# Side-chain replacements in an antibody Fv modelled against a glutaredoxin-like domain

Target, a glutaredoxin-like domain (DUF836): MNPGPLRLRLYGRIYCSLCTEMREQLDALSHQRGFQVDFIDIDDDDDLEDRYGELVPVLTDLHDREICHYHLDLSALDMFLSVQA

Starting Fv, numbered sequentially along each chain: VH: EVQLQESGPSLVKPSQTLSLTCSVTGDSKKGSSWSWIRKFPGNKLEYMGYIRRDGKKIYHPSLKSRISITRDTSKNQYYLQLNSVTTEDTATYYCARGSGEYWGQGTSVTVSS VL: DIVLTQSPATLSVTPGDSVSLSCRASQSVIDGLHWYQQKSHESPRLLIKYASELLSGIPSRFSGSGSGTDFTLSINSVETEDFGMYFCQQVHYDQVTFGGGTKLEIK

This is the structural model for those sequences.
Amino acid sequence: MNPGPLRLRLYGRIYCSLCTEMREQLDALSHQRGFQVDFIDIDDDDDLEDRYGELVPVLTDLHDREICHYHLDLSALDMFLSVQA
Amino acid sequence: EVQLQESGPSLVKPSQTLSLTCSVTGDSKKGSSWSWIRKFPGNKLEYMGYIRRDGKKIYHPSLKSRISITRDTSKNQYYLQLNSVTTEDTATYYCARGSGEYWGQGTSVTVSS
Amino acid sequence: DIVLTQSPATLSVTPGDSVSLSCRASQSVIDGLHWYQQKSHESPRLLIKYASELLSGIPSRFSGSGSGTDFTLSINSVETEDFGMYFCQQVHYDQVTFGGGTKLEIK
């Protein structure tokens, strides 16, 4: 049984140029590297705003362990993906 | 249940300032972002802008020179000012939470001499 | 600027029919696409966020699919309460935009 694509979370805001940049970088890599990203708008939730408001964009796994924030860290992403294999 | 209610004038003369209030009642999360959206005759929707929980304001570029979104968190009220209106600003105005999770009932505003 | 094109502009159906409404983006919005319903004399109501996440309290006959530029809202077995306008909204870029809408009306 093949596992489904690995799912990641990206916490961000709509009006956030760093967030848009990371979404586009991740989209460009997602097919080749075998993952999907769920975007989560923190402006819709006070608890998320409290947790991530000064850190967005924040890329995490499904258990909210941080991979990187502000800018995409390819080394951190590749390290995370290699452990999942 | 969260409820949003827009209030303000239904008729405004050209060149005047349109001022609307969004009142939020019910069990709502404080500090969320709040948006203003308008619907023109012909069912075209325009996102006007929003105010973040931290007070930062983001406006549609075409409105930036004449729009102001403000709030009074102690009253749980959010405000829209649109300066120098023309007949092209005739629309139904909505406030909404976030990008559009919850919407108010809308208030119809006509700009006419 | 991101343009969202909805088709058809009007869809005439009989209750019980199943329908699909299309929203196409001028460039990729990944999954940053929401669907709204607006009935006559009511405010818009969010049905689906991020292309496919059905909001709590929305009937399961509604579903969303798609990614990138092509998105679909599906209604299985349309009910009389479903007639009205349907709008898509992109929330991926710094400028939130809406589609022109599809009117779902009784045949």

All structures were computed, and every effect on binding is a prediction drawn from them rather than a measurement.

## Round 1. Heavy-chain S32E

Heavy-chain Ser32, in CDR-H1, only grazed target Asp43 and Asp46. With S32E, predicted binding suffered greatly relative to the parent (the best design so far), which was retained. The variant could not be placed reliably on the target. A carboxylate here was probably repelled by the run of aspartates from Asp43 to Asp46.

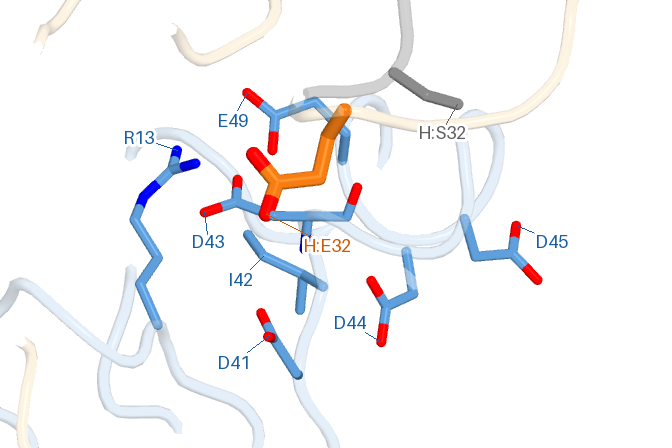
Heavy-chain S32E laid onto the parent's pose near target Asp43, Asp44 and Asp45, with the old side chain gray, the new one orange and target residues blue. Here and below, any dashes link polar atoms that lie close in one sampled model; a bond that most other predictions lack is treated as absent in the text.

## Round 2. Light-chain Y93L

Light-chain Tyr93, in CDR-L3, rested against target Thr20 and hydrogen-bonded to Glu24. Introduced into the parent, Y93L severely compromised the computed affinity and was discarded. No dependable pose emerged. Leucine lacks both the flat ring and the hydroxyl, and either may have been needed against this helix.

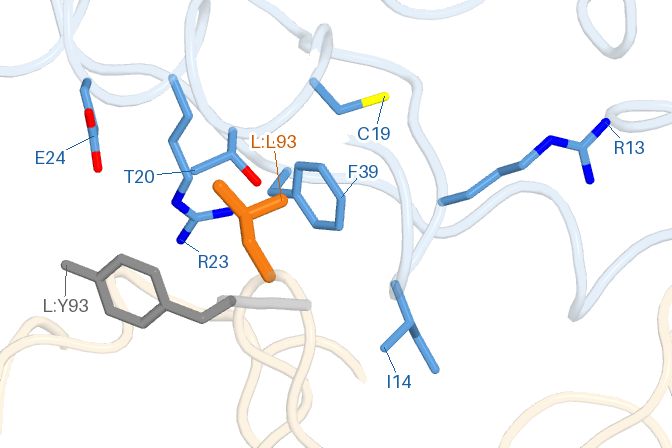
Light-chain Y93L with target Thr20, Arg23 and Glu24.

## Round 3. Heavy-chain S32D/Y50V/I58Y

Heavy-chain Ser32 lay at the edge of target Asp43 and Asp46, while Tyr50 and Ile58 of CDR-H2 leaned on target Tyr15. Relative to the parent, S32D/Y50V/I58Y gave a far poorer predicted binder and was rejected. Its position on the target was uncertain. Charge repulsion, as inferred in round 1, and disrupted packing around Tyr15 were both plausible, but could not be separated.

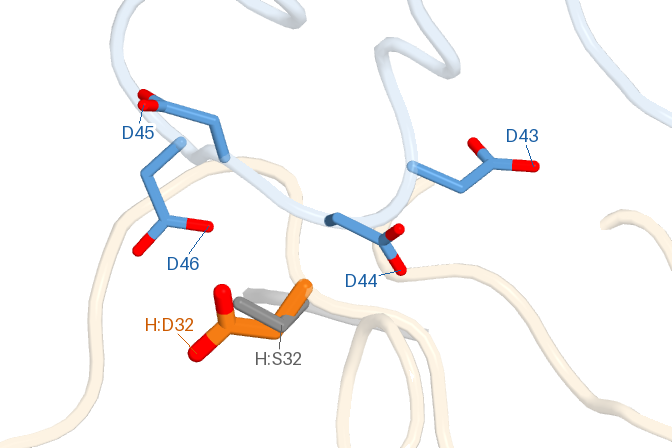
Heavy-chain S32D laid onto the parent's pose beside target Asp43 to Asp46.

## Round 4. Light-chain H92F

Light-chain His92, in CDR-L3, lay against target Arg23 and Glu24. For H92F, binding was expected to rise, and the variant became the parent. Phe92 kept those contacts and also reached target Thr20. The larger, nonpolar ring probably gave better cover to the threonine methyl group and the aliphatic stems of the charged residues.

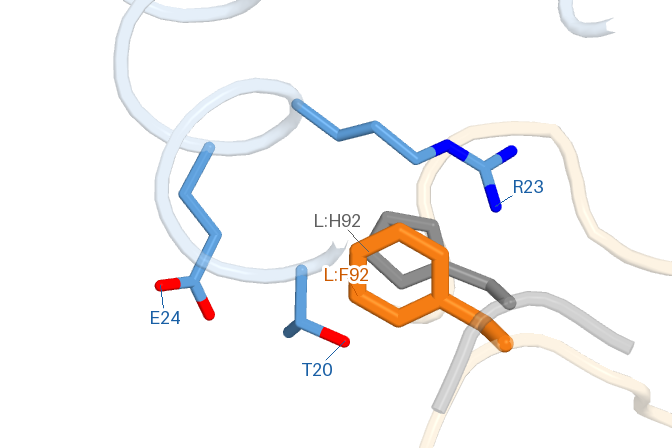
Light-chain H92F with target Thr20, Arg23 and Glu24.

## Round 5. Light-chain Q95P

Light-chain Gln95, in CDR-L3, made only glancing contact with target Tyr15. Q95P was predicted to bring a large improvement and was carried forward.

Pro95 remained just as peripheral, but contacts changed elsewhere. Heavy-chain Tyr47 met target Ile14, heavy-chain Tyr50 hydrogen-bonded to Asp43, and light-chain Phe92 exchanged Thr20 and Glu24 for Phe39. Proline is common at this position in kappa light chains, and it may have acted by stabilizing the shape of the loop.

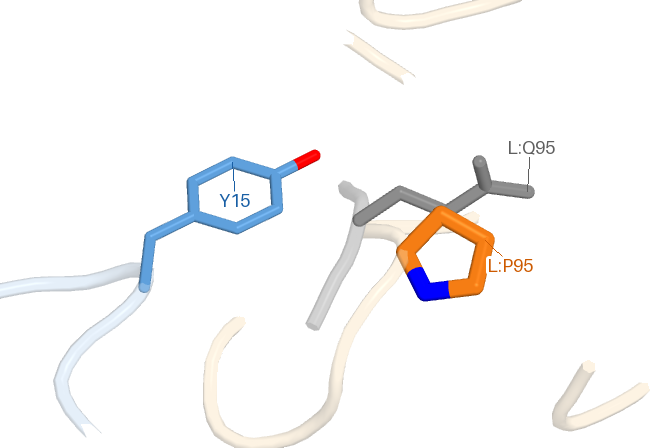
Light-chain Q95P with target Tyr15.

## Round 6. Heavy-chain S32G

In the current parent, heavy-chain Ser32 hydrogen-bonded to target Asp46 through its backbone and side chain. Predicted affinity after S32G was essentially unchanged, and the parent was kept. Gly32 merely brushed Asp46. The serine's bonds evidently contributed little net benefit, suggesting that the penalty in round 1 arose from added charge or bulk.

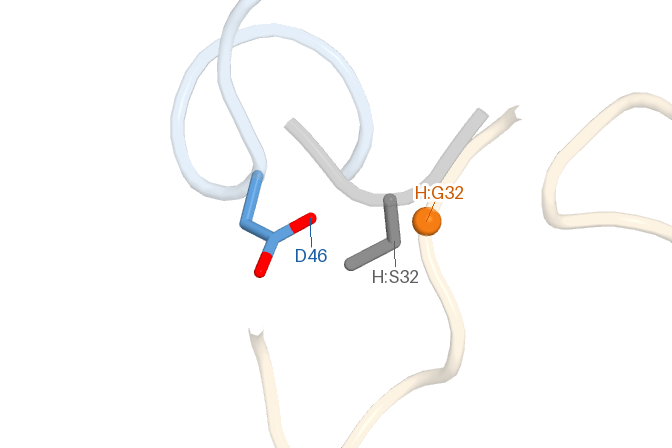
Heavy-chain S32G with target Asp46.

## Round 7. Heavy-chain S32T with light-chain I30N/D94Y

Heavy-chain Ser32 bonded to target Asp46. Light-chain Ile30, in CDR-L1, covered target Arg23, Glu24 and Asp27, and light-chain Asp94, in CDR-L3, adjoined Tyr15. With S32T/I30N/D94Y, modelled binding suffered heavily, and the set was dropped.

Thr32 only skimmed the aspartate run, Asn30 traded its packing for a hydrogen bond to Asp27, and Tyr94 stayed against Tyr15. The salt bridge from light-chain Asp31 to target Arg23 disappeared. A weakened hold on that helix may have contributed, although no replacement was tested alone.

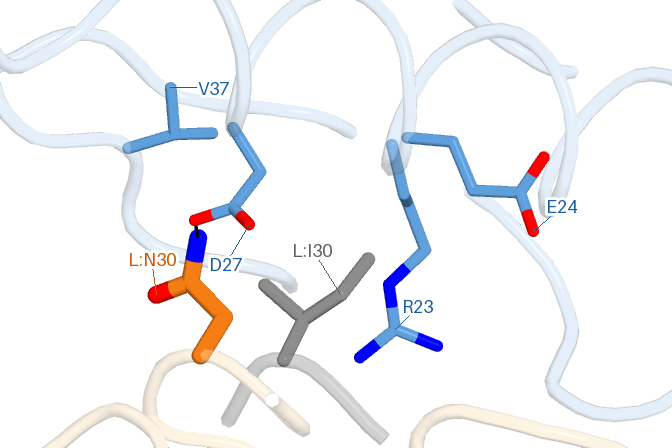
Light-chain I30N with target Arg23, Glu24 and Asp27.

## Round 8. Heavy-chain R53Y

Heavy-chain Arg53, in CDR-H2, formed salt bridges with target Asp46 and Asp50, hydrogen-bonded to the Asp46 backbone and lay along Glu49. Introducing R53Y sharply compromised the predicted affinity, so arginine was retained.

The pose shifted, leaving Tyr53 against target Arg13. Heavy-chain Tyr47 and Tyr50 lost Ile14, and heavy-chain Ser33 moved from Asp43 to Tyr15. A neutral ring presumably could not replace a positive charge that anchored the Fv to this acidic patch.

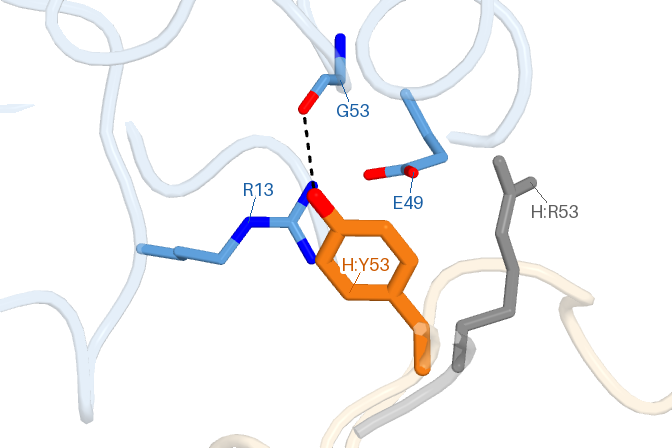
Heavy-chain R53Y, with the parent laid onto the new pose, near target Arg13 and Glu49.

## Round 9. Heavy-chain R52I/R53S with light-chain I30P

Heavy-chain Arg52 touched target Arg13 despite their like charges, heavy-chain Arg53 paired with Asp46 and Asp50, and light-chain Ile30 covered Arg23, Glu24 and Asp27. Compared with the parent, R52I/R53S/I30P made the Fv a much poorer predicted binder and was not kept. No credible complex was obtained. Removal of Arg53 was a likely contributor, given round 8, but the effects of the other replacements remained unresolved.

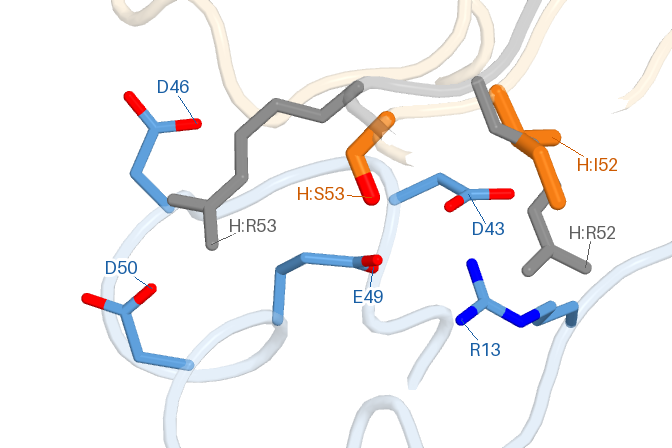
Heavy-chain R52I/R53S laid onto the parent's pose near target Arg13, Asp46, Glu49 and Asp50.

## Round 10. Light-chain V96Y

Light-chain Val96, in CDR-L3, sat against target Tyr15 and made a backbone hydrogen bond to it. For V96Y, binding was expected to fall steeply, and the parent stood.

Tyr96 contacted Ile14 and Tyr15 and bonded to the Tyr15 backbone. Heavy-chain Lys30 gained a salt bridge to target Asp50, and light-chain Tyr50 a hydrogen bond to Asp41. However, heavy-chain Ser33 lost its packing and Tyr50 its hydrogen bond at target Asp43, and heavy-chain Tyr47 left Ile14. The bulky ring may have crowded the junction of the two chains, displacing more useful contacts than it created.

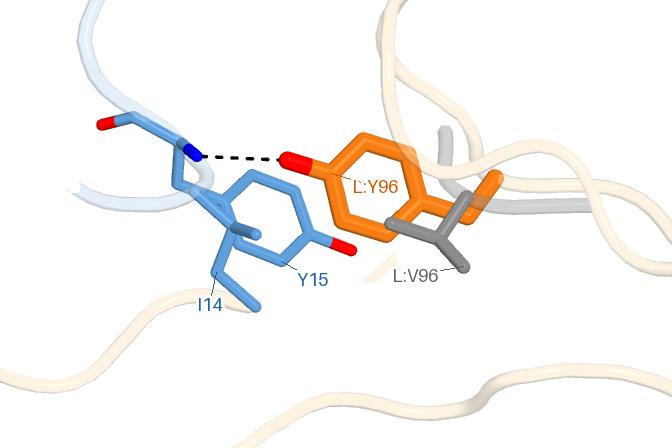
Light-chain V96Y with target Ile14 and Tyr15.

## Round 11. Heavy-chain S33E with light-chain Y50F/Y93F

Heavy-chain Ser33, in CDR-H1, touched target Asp43 and bonded to its backbone. Light-chain Tyr50, in CDR-L2, met target Phe39, and light-chain Tyr93 lay over Thr20 and Glu24, hydrogen-bonding to the latter. S33E/Y50F/Y93F was predicted to cause a major impairment and was set aside.

Both phenylalanines preserved the packing, but the bond to Glu24 was gone. Glu33 brought negative charge close to Asp43 and lost the backbone bond, and heavy-chain Tyr50 also ceased bonding to Asp43. Repulsion and lost hydrogen bonds could each have contributed.

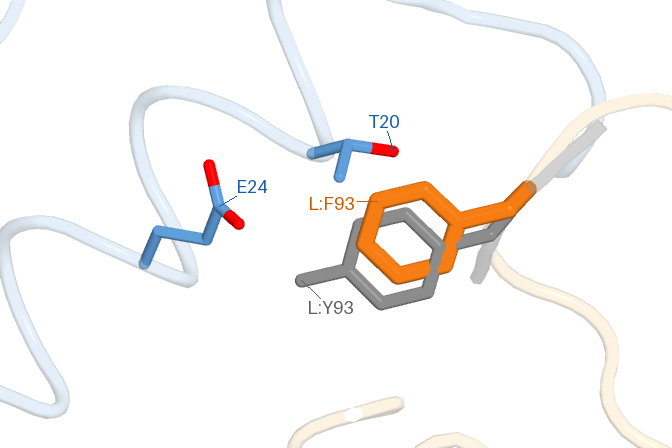
Light-chain Y93F with target Thr20 and Glu24.

## Round 12. Heavy-chain G98H with light-chain G32S/D94W

Heavy-chain Gly98, in CDR-H3, scarcely reached target Asp44. Light-chain Gly32, in CDR-L1, had no consistent partner, and light-chain Asp94 adjoined target Tyr15. Computed affinity after G98H/G32S/D94W was improved, and this variant became the parent.

His98 hydrogen-bonded to target Asp41 and rested on Asp43, Ser32 bonded to Arg23, and Trp94 lay against Tyr15. Heavy-chain Arg52 and Ser99 gained contact with Asp43 and Asp44, respectively. Light-chain Val91 met Ile14 as heavy-chain Tyr47 and Tyr50 left it, and Tyr47 also left Tyr15. Polar side chains in place of glycines, and one fewer carboxylate facing an acidic target, plausibly helped, but credit belonged to the set as a whole.

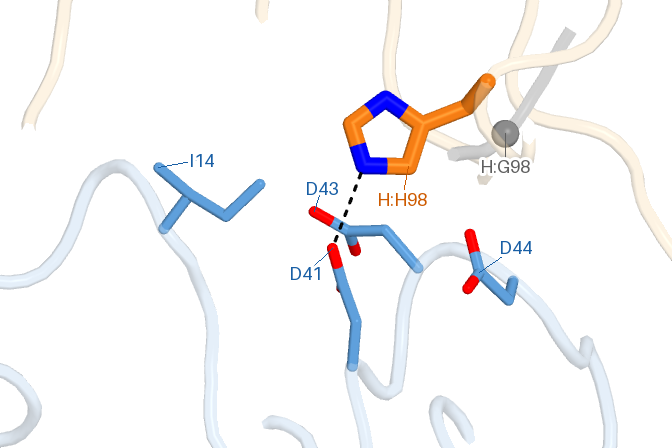
Heavy-chain G98H with target Ile14, Asp41, Asp43 and Asp44.

## Round 13. Heavy-chain Y50S/K56R with light-chain Y50R

Heavy-chain Tyr50 contacted and hydrogen-bonded to target Asp43, heavy-chain Lys56 of CDR-H2 grazed Tyr15, and light-chain Tyr50 rested on Phe39. With Y50S/K56R/Y50R, predicted binding suffered, and the parent was retained.

Ser50 and Arg56 found no stable partners, and Arg50 only brushed Phe39. Heavy-chain Arg52 gained a hydrogen bond to target Tyr15 and a salt bridge to Glu49, while heavy-chain Ser33 and Ser99 lost their bonds to Asp43 and Asp44. The added positive charge apparently did not offset the combined loss of the tyrosines.

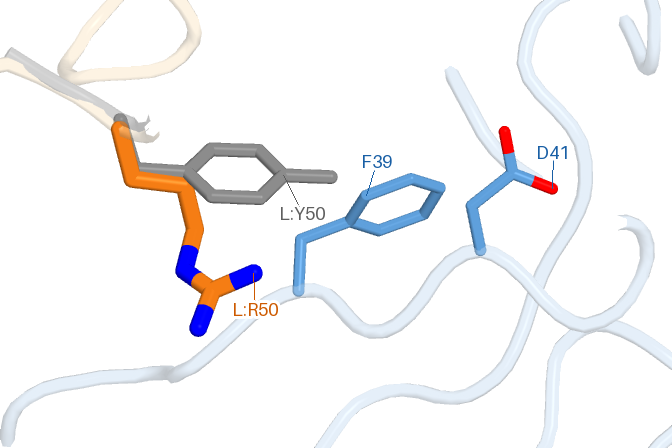
Light-chain Y50R with target Phe39 and Asp41.

## Round 14. Heavy-chain G31N

Heavy-chain Gly31, in CDR-H1, lay at the margin of target Asp44 and Asp46. Introduced into the parent, G31N roughly conserved the predicted affinity and was not adopted.

Asn31 touched Asp46 and bonded to its backbone. Heavy-chain Lys29 paired with target Asp45 and heavy-chain Arg97 engaged Asp44, but heavy-chain Ser33 released Asp43. These gains and losses seemed to cancel.

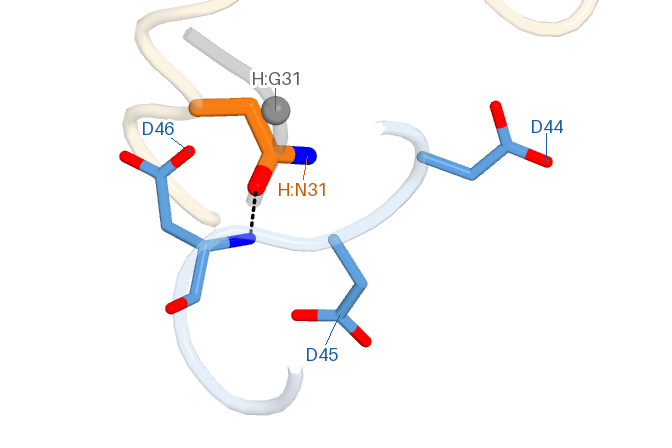
Heavy-chain G31N with target Asp44, Asp45 and Asp46.

## Round 15. Heavy-chain G31S

Heavy-chain Gly31 again began in marginal contact with target Asp44 and Asp46. Relative to the parent, G31S gave a roughly equivalent predicted binder, and glycine was kept. Ser31 bonded to the backbone of target Asp43 and touched Asp44, while heavy-chain Ser99 lost its backbone bond to Asp44. As with asparagine, one interaction appeared to be exchanged for another.

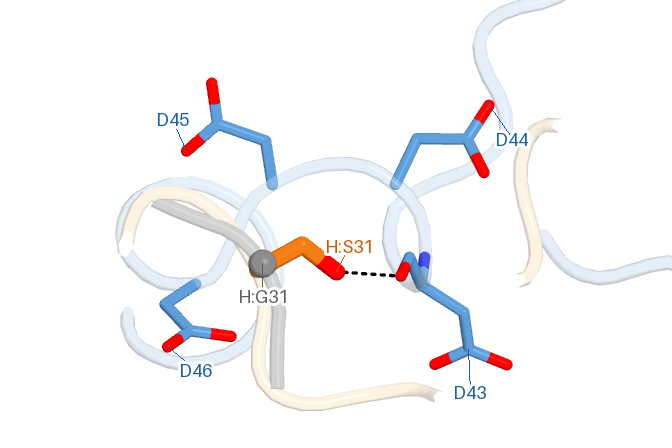
Heavy-chain G31S with target Asp43 to Asp46.

## Final design and preferences of the target

The best design came from round 12 and carried heavy-chain G98H and light-chain G32S/H92F/D94W/Q95P. It was predicted to bind far better than the starting Fv, with a confidently modelled interface.

Final Fv: VH: EVQLQESGPSLVKPSQTLSLTCSVTGDSKKGSSWSWIRKFPGNKLEYMGYIRRDGKKIYHPSLKSRISITRDTSKNQYYLQLNSVTTEDTATYYCARHSGEYWGQGTSVTVSS VL: DIVLTQSPATLSVTPGDSVSLSCRASQSVIDSLHWYQQKSHESPRLLIKYASELLSGIPSRFSGSGSGTDFTLSINSVETEDFGMYFCQQVFYWPVTFGGGTKLEIK

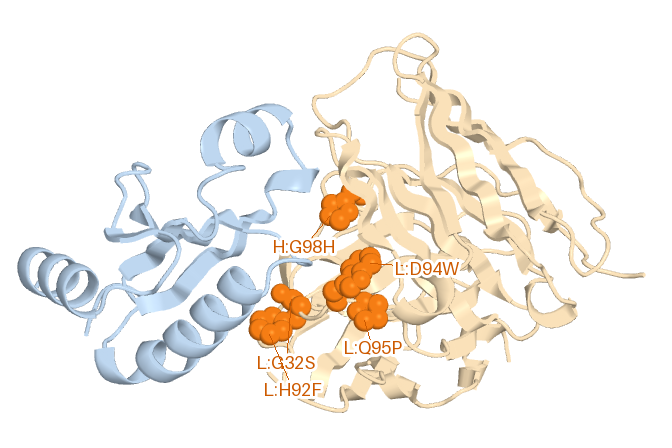
The final complex, with the target pale blue, the Fv pale orange and side chains that differ from the start shown as orange spheres.

At the target's acidic stretch, the predictions favored a positive charge, heavy-chain Arg53, against Asp46, Glu49 and Asp50. They also favored hydrogen-bond donors around Asp41 and Asp43, supplied by heavy-chain Ser33, Tyr50 and His98, although these were varied only in combinations. Heavy-chain positions 31 and 32 tolerated glycine or serine, and position 31 also asparagine.

Along the target helix from Thr20 to Asp27, the predictions favored light-chain phenylalanine at 92 and a tyrosine at 93 able to bond to Glu24. The best design also placed light-chain Asp31 and Ser32 at Arg23, Ile30 at Asp27, and Tyr50 against nearby Phe39. Around target Ile14 and Tyr15, the predictions favored proline at light-chain 95 and a compact valine at 96, with light-chain Val91 and Trp94 and heavy-chain Ile58 completing the nonpolar contact.

The predictions argued against acidic side chains at heavy-chain 32 and possibly 33, removal of heavy-chain Arg53 or light-chain Tyr93, and a bulky ring at light-chain 96. New hydrogen bonds offered no predicted advantage where they merely displaced existing ones.